# A nanobody against a nuclear transport factor 2 family protein

The target is a nuclear transport factor 2 family protein from Cyanophyceae.

Target sequence: MPLTQTVQAFFDAYTAHDIPAMLALCSPTATFRYVPLADTGTGSIHKAAARLWQLYVDSFPDFKTQVINLIEGKDSTVVCETLNSGTQAQDIGNIQNKGGTLSVPHLFIFEFNTQDLIEKIIAFWDNDTIYAQLEHTETHN

Starting nanobody, numbered sequentially along the chain: QVQLQESGGGLVQAGGSLRLSCAASGNTDTLFVMGWYRQAPGKEREFVAAINEDRITNYADSVKGRFTISRDNAKNTVYLQMNSLKPEDTAVYYCASLGIPYWGQGTQVTVSS

Computed backbone of the complex, before any changes:
């Protein structure tokens, strides 16, 4: 019944690195909008977003999404605040593995269809913070 | 692992044109959004242009109307056509993937007066 339980299950699956379980909560036509990537950050959840989620869990073997707040909104929506974190375990392009960490707040808006499946995910975060955290990790002195 | 290799940089007179290429190899599943950043000496890295798999684009205001980004999904290659170049466009241009950050080595573009 509560749509907030579906959103909790979505992020529990993400933290379990279970991309198929995340997709099972989404309608076949579900779309995403990653706001920091502007118009280029739009597409099909089952195509592009699933690959991006897989990339995060592969690049950060301890990747997790901690749900901080869940708010049920109007018109079958849920707003979710998370802290997304992980420790770099391999080189990522030209960012050498220095054991750096990500710890980045995110805000998500989930829109549901009449079958209580996720139909749209809108995500907000500070993408420059991700780059800064990975590029500027330093050995502690 | 993805590797990104830029090419096509060089020296050009103001008002001229260059075409940059970025070839991706390896696990290209990471290439949903690709783009270009640039960094001039003593300045912060700045966004130039991006393109996704559906060929939706985004441009920095400073290059709109002069630069065109495109991609060939079969070749895993992204192109930046740079027209009406100005001395202010002088920088190292980096190809990047914009999901998790991958960066190429960069290619120097120098626009002389």
């Amino acid at each position: 019944m509560p749509l907030t339980q579906t959103v909790q299950a979505f992020f529990d699956a993400y933290t379990a690195h279970d991309i198929p379980a995340m997709l099972a909560l989404c309608s076949p036509t579900a779309t995403f909008r990653y706001v920091p990537l502007a118009d280029t950050g739009t597409g099909s959840i089952h195509k592009a977003a699933a690959r991006l989620w897989q990339l995060y869990v592969d690049s950060f073997p301890d990747f997790k999404t901690q749900v901080i707040n869940l708010i049920e909104g109007k018109d079958s929506t849920v707003v979710c605040e998370t802290l997304n974190s992980g420790t770099q375990a391999q080189d990522i392009g030209n960012i050498q593995n220095k054991g750096g960490t990500l710890s980045v707040p995110h805000l998500f808006i989930f829109e549901f269809n009449t079958q209580d499946l996720i139909e749209k995910i809108i995500a907000f975060w500070d993408n420059d913070t991700i780059y800064a955290q990975l590029e500027h990790t330093e050995t502690h002195n | 692992q993805v590797q990104l290799q830029e090419s096509g940089g060089g020296l050009v007179q103001a008002g001229g044109s260059l075409r940059l290429s970025c070839a991706a190899s390896g696990n290209t599943d990471t290439l949903f959004v690709m783009g270009w950043y640039r960094q001039a000496p003593g300045k912060e890295r700045e966004f130039v242009a991006a393109i996704n798999e559906d060929r939706i684009t985004n441009y920095a205001d400073s290059v709109k109307g002069r630069f065109t980004i495109s991609r060939d999904n079969a070749k895993n290659t992204v192109y930046l056509q740079m027209n009406s170049l100005k001395p202010e466009d002088t920088a190292v241009y980096y190809c990047a993937s914009l999901g998790i950050p991958y960066w190429g080595q960069g290619t120097q573009v120098t626009v002389s007066s």

Nothing here is measured in a lab: the structures are predicted, and each effect is judged from the computed interface.

## The CDR2 edge and the CDR3 contact patch

The first step, p.Ile51Pro + p.Glu53Tyr, scores far below the starting design and has no reliable placement on the target. Binder Ile51 only grazes target Thr40, but Glu53 forms a salt bridge with target Arg51. Losing that charge may be responsible, or proline may distort CDR2.

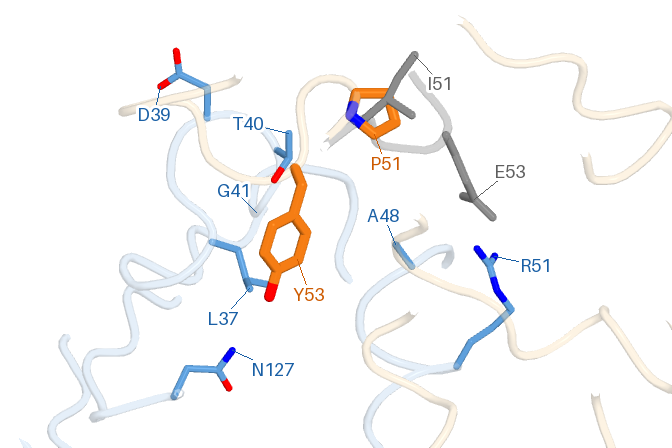
p.Ile51Pro + p.Glu53Tyr overlaid on the earlier pose, with old side chains gray, new ones orange and target residues, including Thr40 and Arg51, blue. Throughout, dashed lines are the polar contacts of just the one model drawn; the text follows the consensus of the predictions, so the two can differ.

The pair p.Phe32His + p.Ile100Tyr is predicted to boost binding and becomes the working design. Binder His32 keeps the old ring's packing against target Phe32 and Ala48 and adds a hydrogen bond to the target's Thr42 backbone. Tyr100 retains isoleucine's contacts with target Leu55, Tyr56 and Ile92, and extends to Leu52, Ser59 and Phe60. It also hydrogen-bonds to target Ser59 and, through its backbone, to Tyr131. Either mutation could carry the gain.

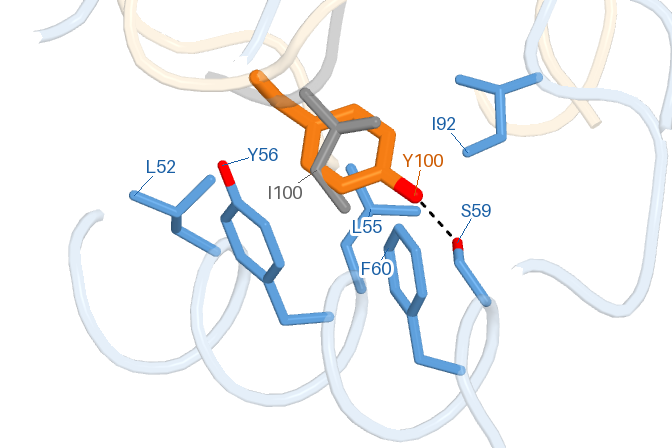
p.Ile100Tyr among target Leu52, Leu55, Tyr56, Ser59, Phe60 and Ile92.

## CDR1 and its neighbouring loops

With p.Thr30Gly + p.His32Arg, the nanobody badly underperforms the working design in silico and finds no convincing pose. Its Thr30 only brushes target Arg51 and Leu55, whereas His32 rests against target Phe32 and Ala48. A long, charged arginine may fit poorly there, and glycine may loosen CDR1.

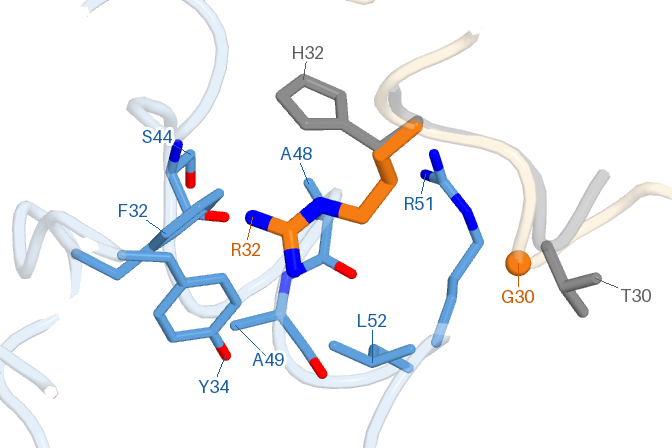
p.Thr30Gly + p.His32Arg on the earlier pose, near target Phe32, Ala48 and Arg51.

Next, p.Asn58Arg + p.Tyr102Asn is predicted to diminish binding sharply, leaving the placement uncertain. Binder Asn58 is peripheral, but Tyr102 lies against target Leu55 and Ile92. A small, polar asparagine would probably cover these hydrophobic side chains poorly.

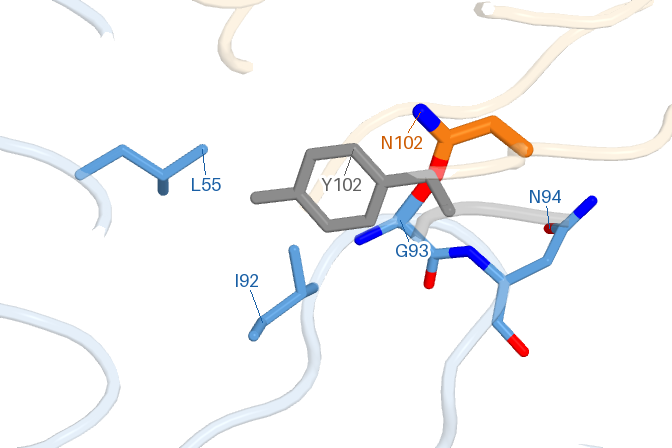
p.Tyr102Asn beside target Leu55, Ile92, Gly93 and Asn94.

The step p.Val33Tyr + p.Ala50Asn scores far below the working design, without a dependable pose. Binder Val33 sits against target Leu37 and Thr40, and Ala50 just reaches that threonine. Both replacements are larger, so crowding is plausible.

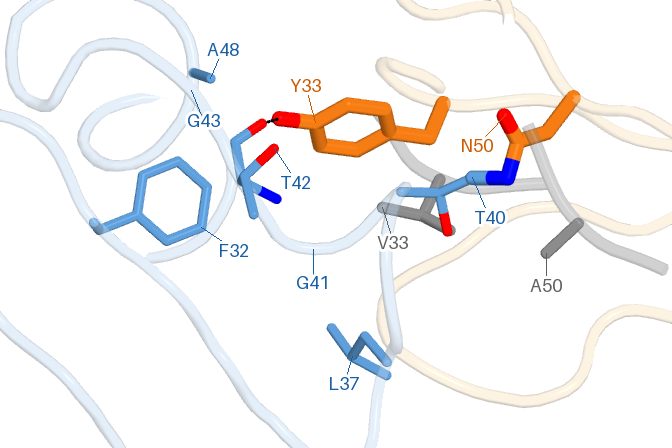
p.Val33Tyr + p.Ala50Asn near target Leu37, Thr40 and Thr42.

A large drop in predicted binding follows p.Ile56Arg + p.Pro101Leu, and no clear pose emerges. Binder Ile56 touches target Asp39, where arginine might seem welcome. The binder's Pro101, however, nestles against target Ile130, Tyr131 and Leu134, and its ring may also hold CDR3 in shape.

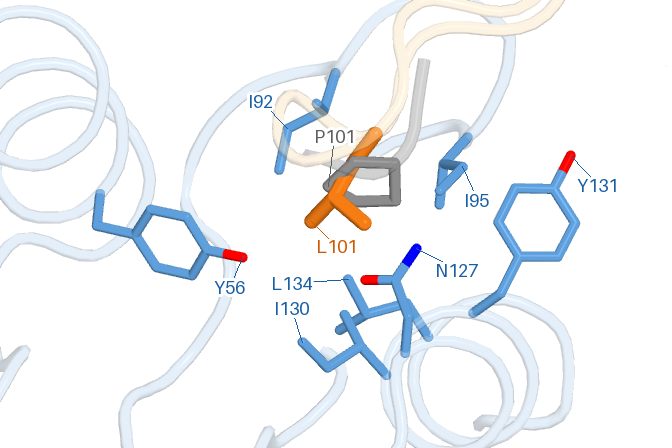
p.Pro101Leu beside target Ile130, Tyr131 and Leu134.

The variant p.Val33Asn + p.Gly99Leu underperforms in silico. Binder Asn33 hydrogen-bonds to target Thr40 but gives up Leu37, while Leu99 trades glycine's backbone hydrogen bond to target Tyr56 for contact with Leu37 and Leu52. The pose shifts, and binder Ser97 loses its backbone bond to target Tyr131. The new contacts apparently fail to repay what is displaced.

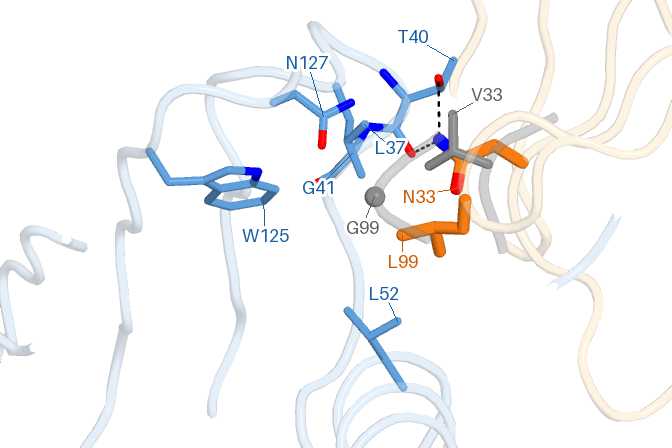
p.Val33Asn + p.Gly99Leu with target Leu37, Thr40 and Leu52.

Combining p.Glu53Lys + p.Pro101Met is predicted to diminish binding greatly, with no trustworthy pose. Lysine would put a positive charge opposite target Arg51, replacing the salt bridge with likely repulsion. Methionine also removes the proline ring beside target Tyr131.

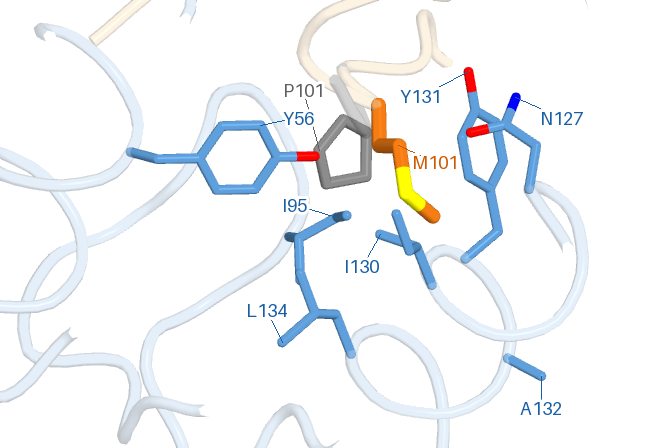
p.Pro101Met on the earlier pose, near target Ile130, Tyr131 and Leu134.

With p.His32Phe + p.Gly99Val, the nanobody scores below the working design. The restored phenylalanine packs more widely but loses the hydrogen bond to target Thr42. Binder Val99 keeps its backbone bond to target Tyr56 and meets Leu37 and Leu52, while binder Tyr100 loses touch with that same Leu52. Extra hydrophobic contact evidently does not guarantee a predicted gain.

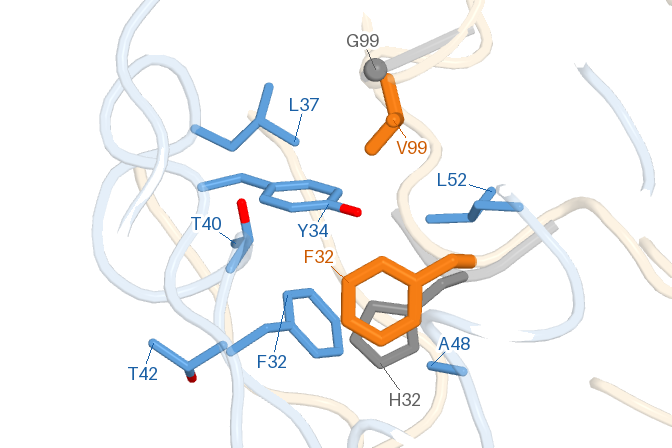
p.His32Phe + p.Gly99Val among target Phe32, Leu37, Thr42 and Leu52.

## Around target Leu55 and Arg51

In silico, p.Asn58Ser + p.Tyr100Met underperforms the working design. Binder position 58 stays marginal. Met100 still touches target Leu55, Tyr56 and Ile92, but lacks tyrosine's wider packing and its hydrogen bonds to Ser59 and Tyr131. Binder Pro101 also loses target Leu134, so the cost may be spread along CDR3.

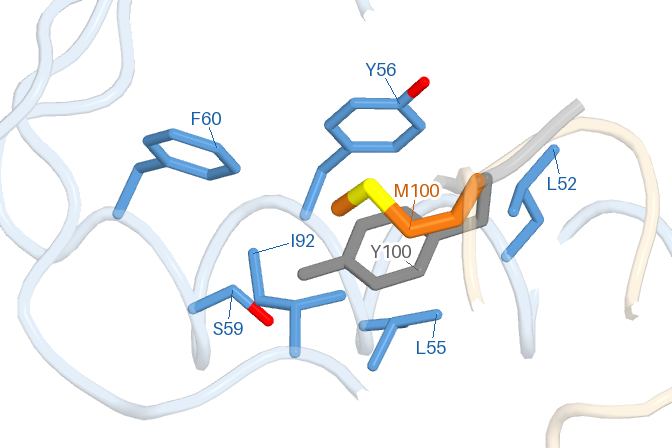
p.Tyr100Met among target Leu55, Tyr56, Ser59 and Ile92.

The pair p.Glu53Asn + p.Tyr102Arg scores far below the working design and cannot be placed with confidence. Neutral asparagine cannot keep the salt bridge to target Arg51, and arginine brings a charge where tyrosine covers target Leu55 and Ile92. Either change could be costly.

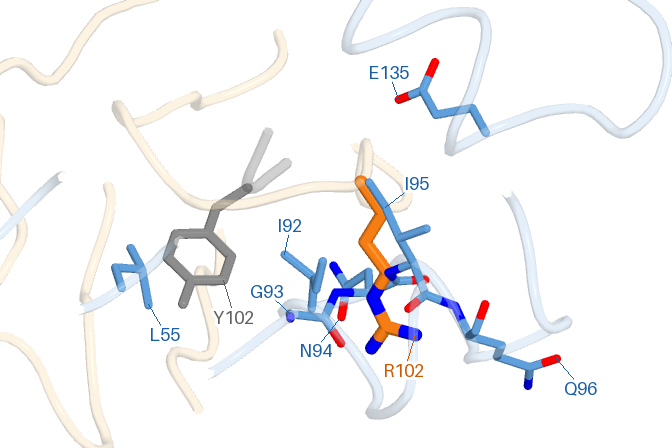
p.Tyr102Arg on the earlier pose, near target Leu55, Ile92 and Asn94.

For p.Thr30Gln + p.Tyr100Arg, predicted binding diminishes steeply and the pose is unresolved. Binder Thr30 makes little contact, so the likelier cause is a charge entering the mostly hydrophobic patch around target Leu55, Phe60 and Ile92, though the pairing leaves this open.

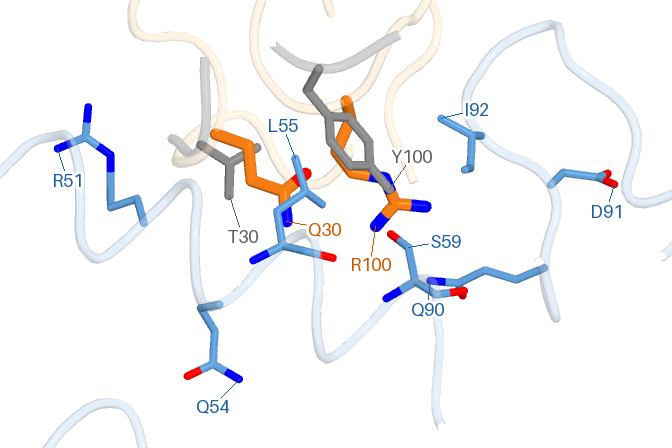
p.Thr30Gln + p.Tyr100Arg on the earlier pose, near target Arg51, Leu55 and Ile92.

The step p.Asn52Tyr + p.Tyr102His heavily underperforms in silico, again without a credible pose. Binder Asn52 hydrogen-bonds to the target's Thr40 backbone, a close approach that a bulky ring may not allow. Histidine also offers target Leu55 and Ile92 less hydrophobic surface than tyrosine does.

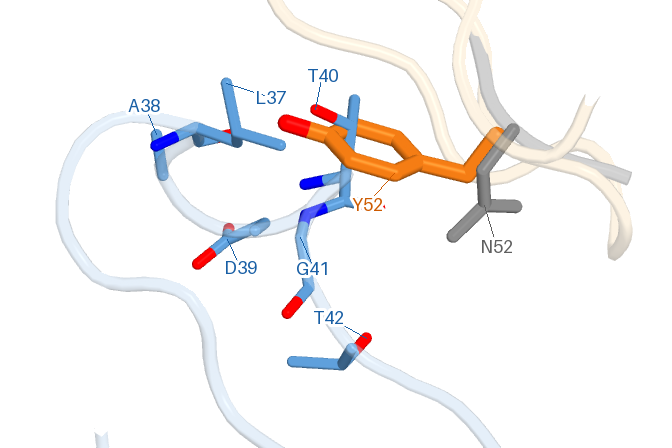
p.Asn52Tyr on the earlier pose, near target Asp39, Thr40 and Thr42.

Introducing p.Glu53Leu + p.Tyr100Phe leaves the nanobody scoring far below the working design, with its placement in doubt. Phenylalanine merely drops the hydroxyl that can bond to target Ser59, whereas leucine abolishes the salt bridge to target Arg51. Every replacement of binder Glu53 shares this outcome, which suggests that the charge matters, although none is tested alone.

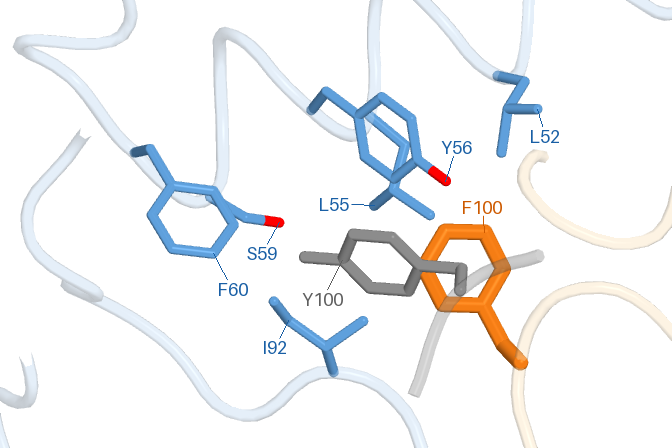
p.Tyr100Phe among target Leu55, Tyr56, Ser59 and Phe60.

## The CDR3 backbone

The combination p.Ile56Leu + p.Gly99Tyr is predicted to diminish binding severely. Binder Leu56 only skims target Asp39, where isoleucine packs. Tyr99 reaches target Phe32, Tyr34, Leu37 and Leu52, but the backbone bond to target Tyr56 disappears. Binder Ser97, Leu98 and Pro101 lose contacts too, as though the ring displaces the loop.

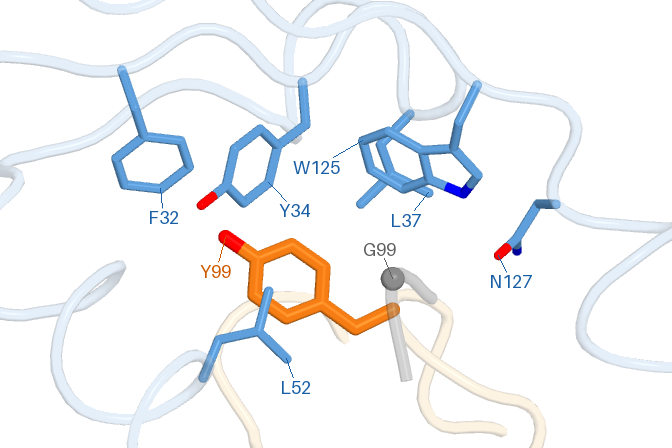
p.Gly99Tyr against target Phe32, Tyr34, Leu37 and Leu52.

With p.Ala50Tyr + p.Gly99Gln, the design underperforms by a wide margin in silico and has no settled pose. Both mutations enlarge tiny binder residues, one beside target Thr40 and the other bonded to target Tyr56. Limited room would fit every substitution tried at these positions.

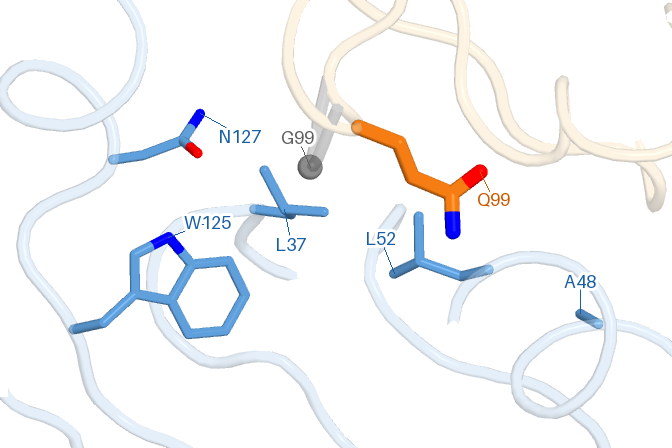
p.Gly99Gln on the earlier pose, near target Leu37, Leu52 and Asn127.

The variant p.Pro101Gly + p.Tyr102Asn scores far below the working design, and no reliable complex emerges. It removes side chains that cover target Ile130, Tyr131, Leu134, Leu55 and Ile92, and probably makes CDR3 more flexible.

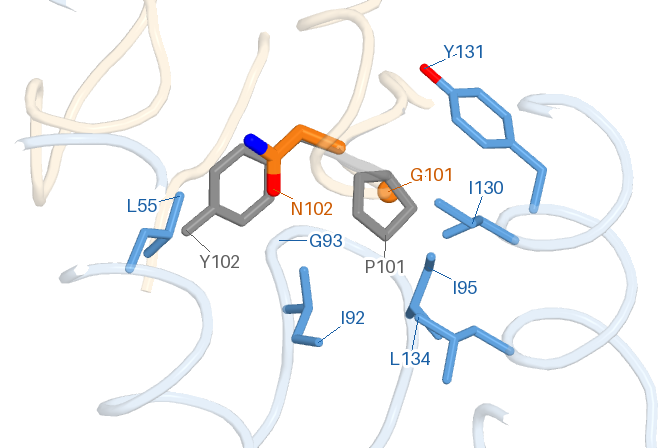
p.Pro101Gly + p.Tyr102Asn on the earlier pose, near target Leu55, Ile92 and Tyr131.

The pair p.Leu98Pro + p.Tyr100Leu outperforms the working design in silico and is carried forward. Binder Pro98 eases away from target Leu37, and Leu100 keeps only the packing against target Leu55 and the backbone bond to Tyr131. The backbone bonds from binder Ser97 to target Tyr131 and from Gly99 to target Tyr56 are lost.

In return, binder Pro101 swaps target Ile130 for Ile95 and gains a backbone-to-backbone hydrogen bond with target Asn94, against which binder Trp103 now packs. Proline may stiffen the loop in a useful shape, but the contacts alone do not explain the gain, and neither mutation is isolated.

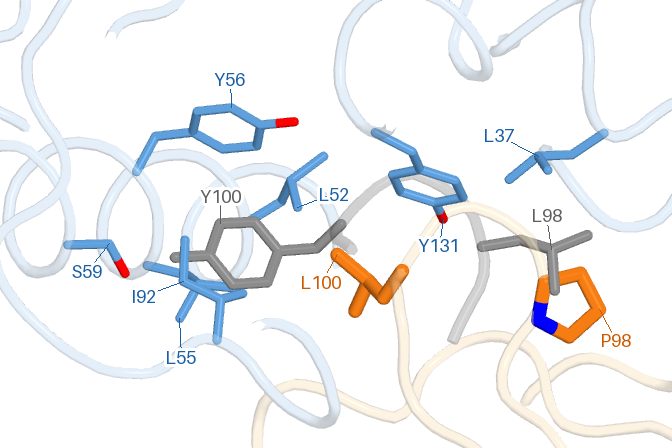
p.Leu98Pro + p.Tyr100Leu with target Leu37, Leu55, Ile92 and Tyr131.

## The whole interface

The best design carries p.Phe32His + p.Leu98Pro + p.Ile100Leu relative to the start. It scores far above the starting nanobody, and its interface is predicted with confidence.

Final sequence: QVQLQESGGGLVQAGGSLRLSCAASGNTDTLHVMGWYRQAPGKEREFVAAINEDRITNYADSVKGRFTISRDNAKNTVYLQMNSLKPEDTAVYYCASPGLPYWGQGTQVTVSS

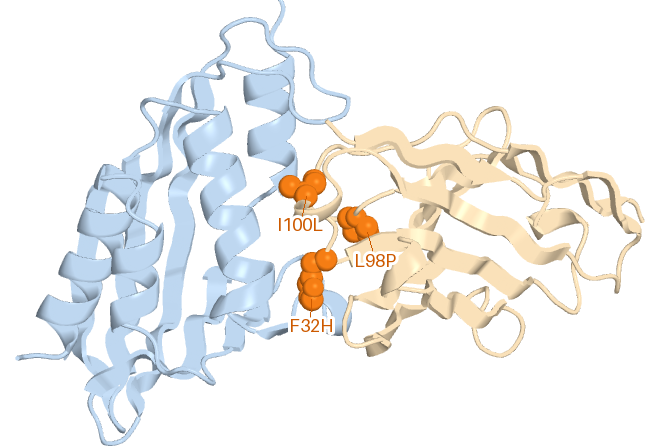
The final complex, with the target pale blue, the binder pale orange and side chains that differ from the start as orange spheres.

Because every step pairs mutations, preferences at single positions are inferences. In the binder's CDR1 and CDR2, the predictions favor an acidic Glu53 opposite target Arg51, and His32, a ring that packs against target Phe32 and Ala48 while hydrogen-bonding to Thr42. Around target Thr40 they favor compact binder residues: Val33, Ala50 and a hydrogen-bonding Asn52, with Ile56 against target Asp39.

In CDR3, they favor Pro98 together with a hydrophobic Leu100 on target Leu55, and glycine at 99, whose backbone bonds to target Asn127 and Tyr131 in the final model. The rings of binder Pro101, Tyr102 and framework Trp103 then cover the target loop from Ile92 to Ile95.

The predictions argue against removing the binder's negative charge at 53, adding bulk at 33, 50, 52 or 99, placing arginine at 32 or 100, and replacing Pro101 or Tyr102.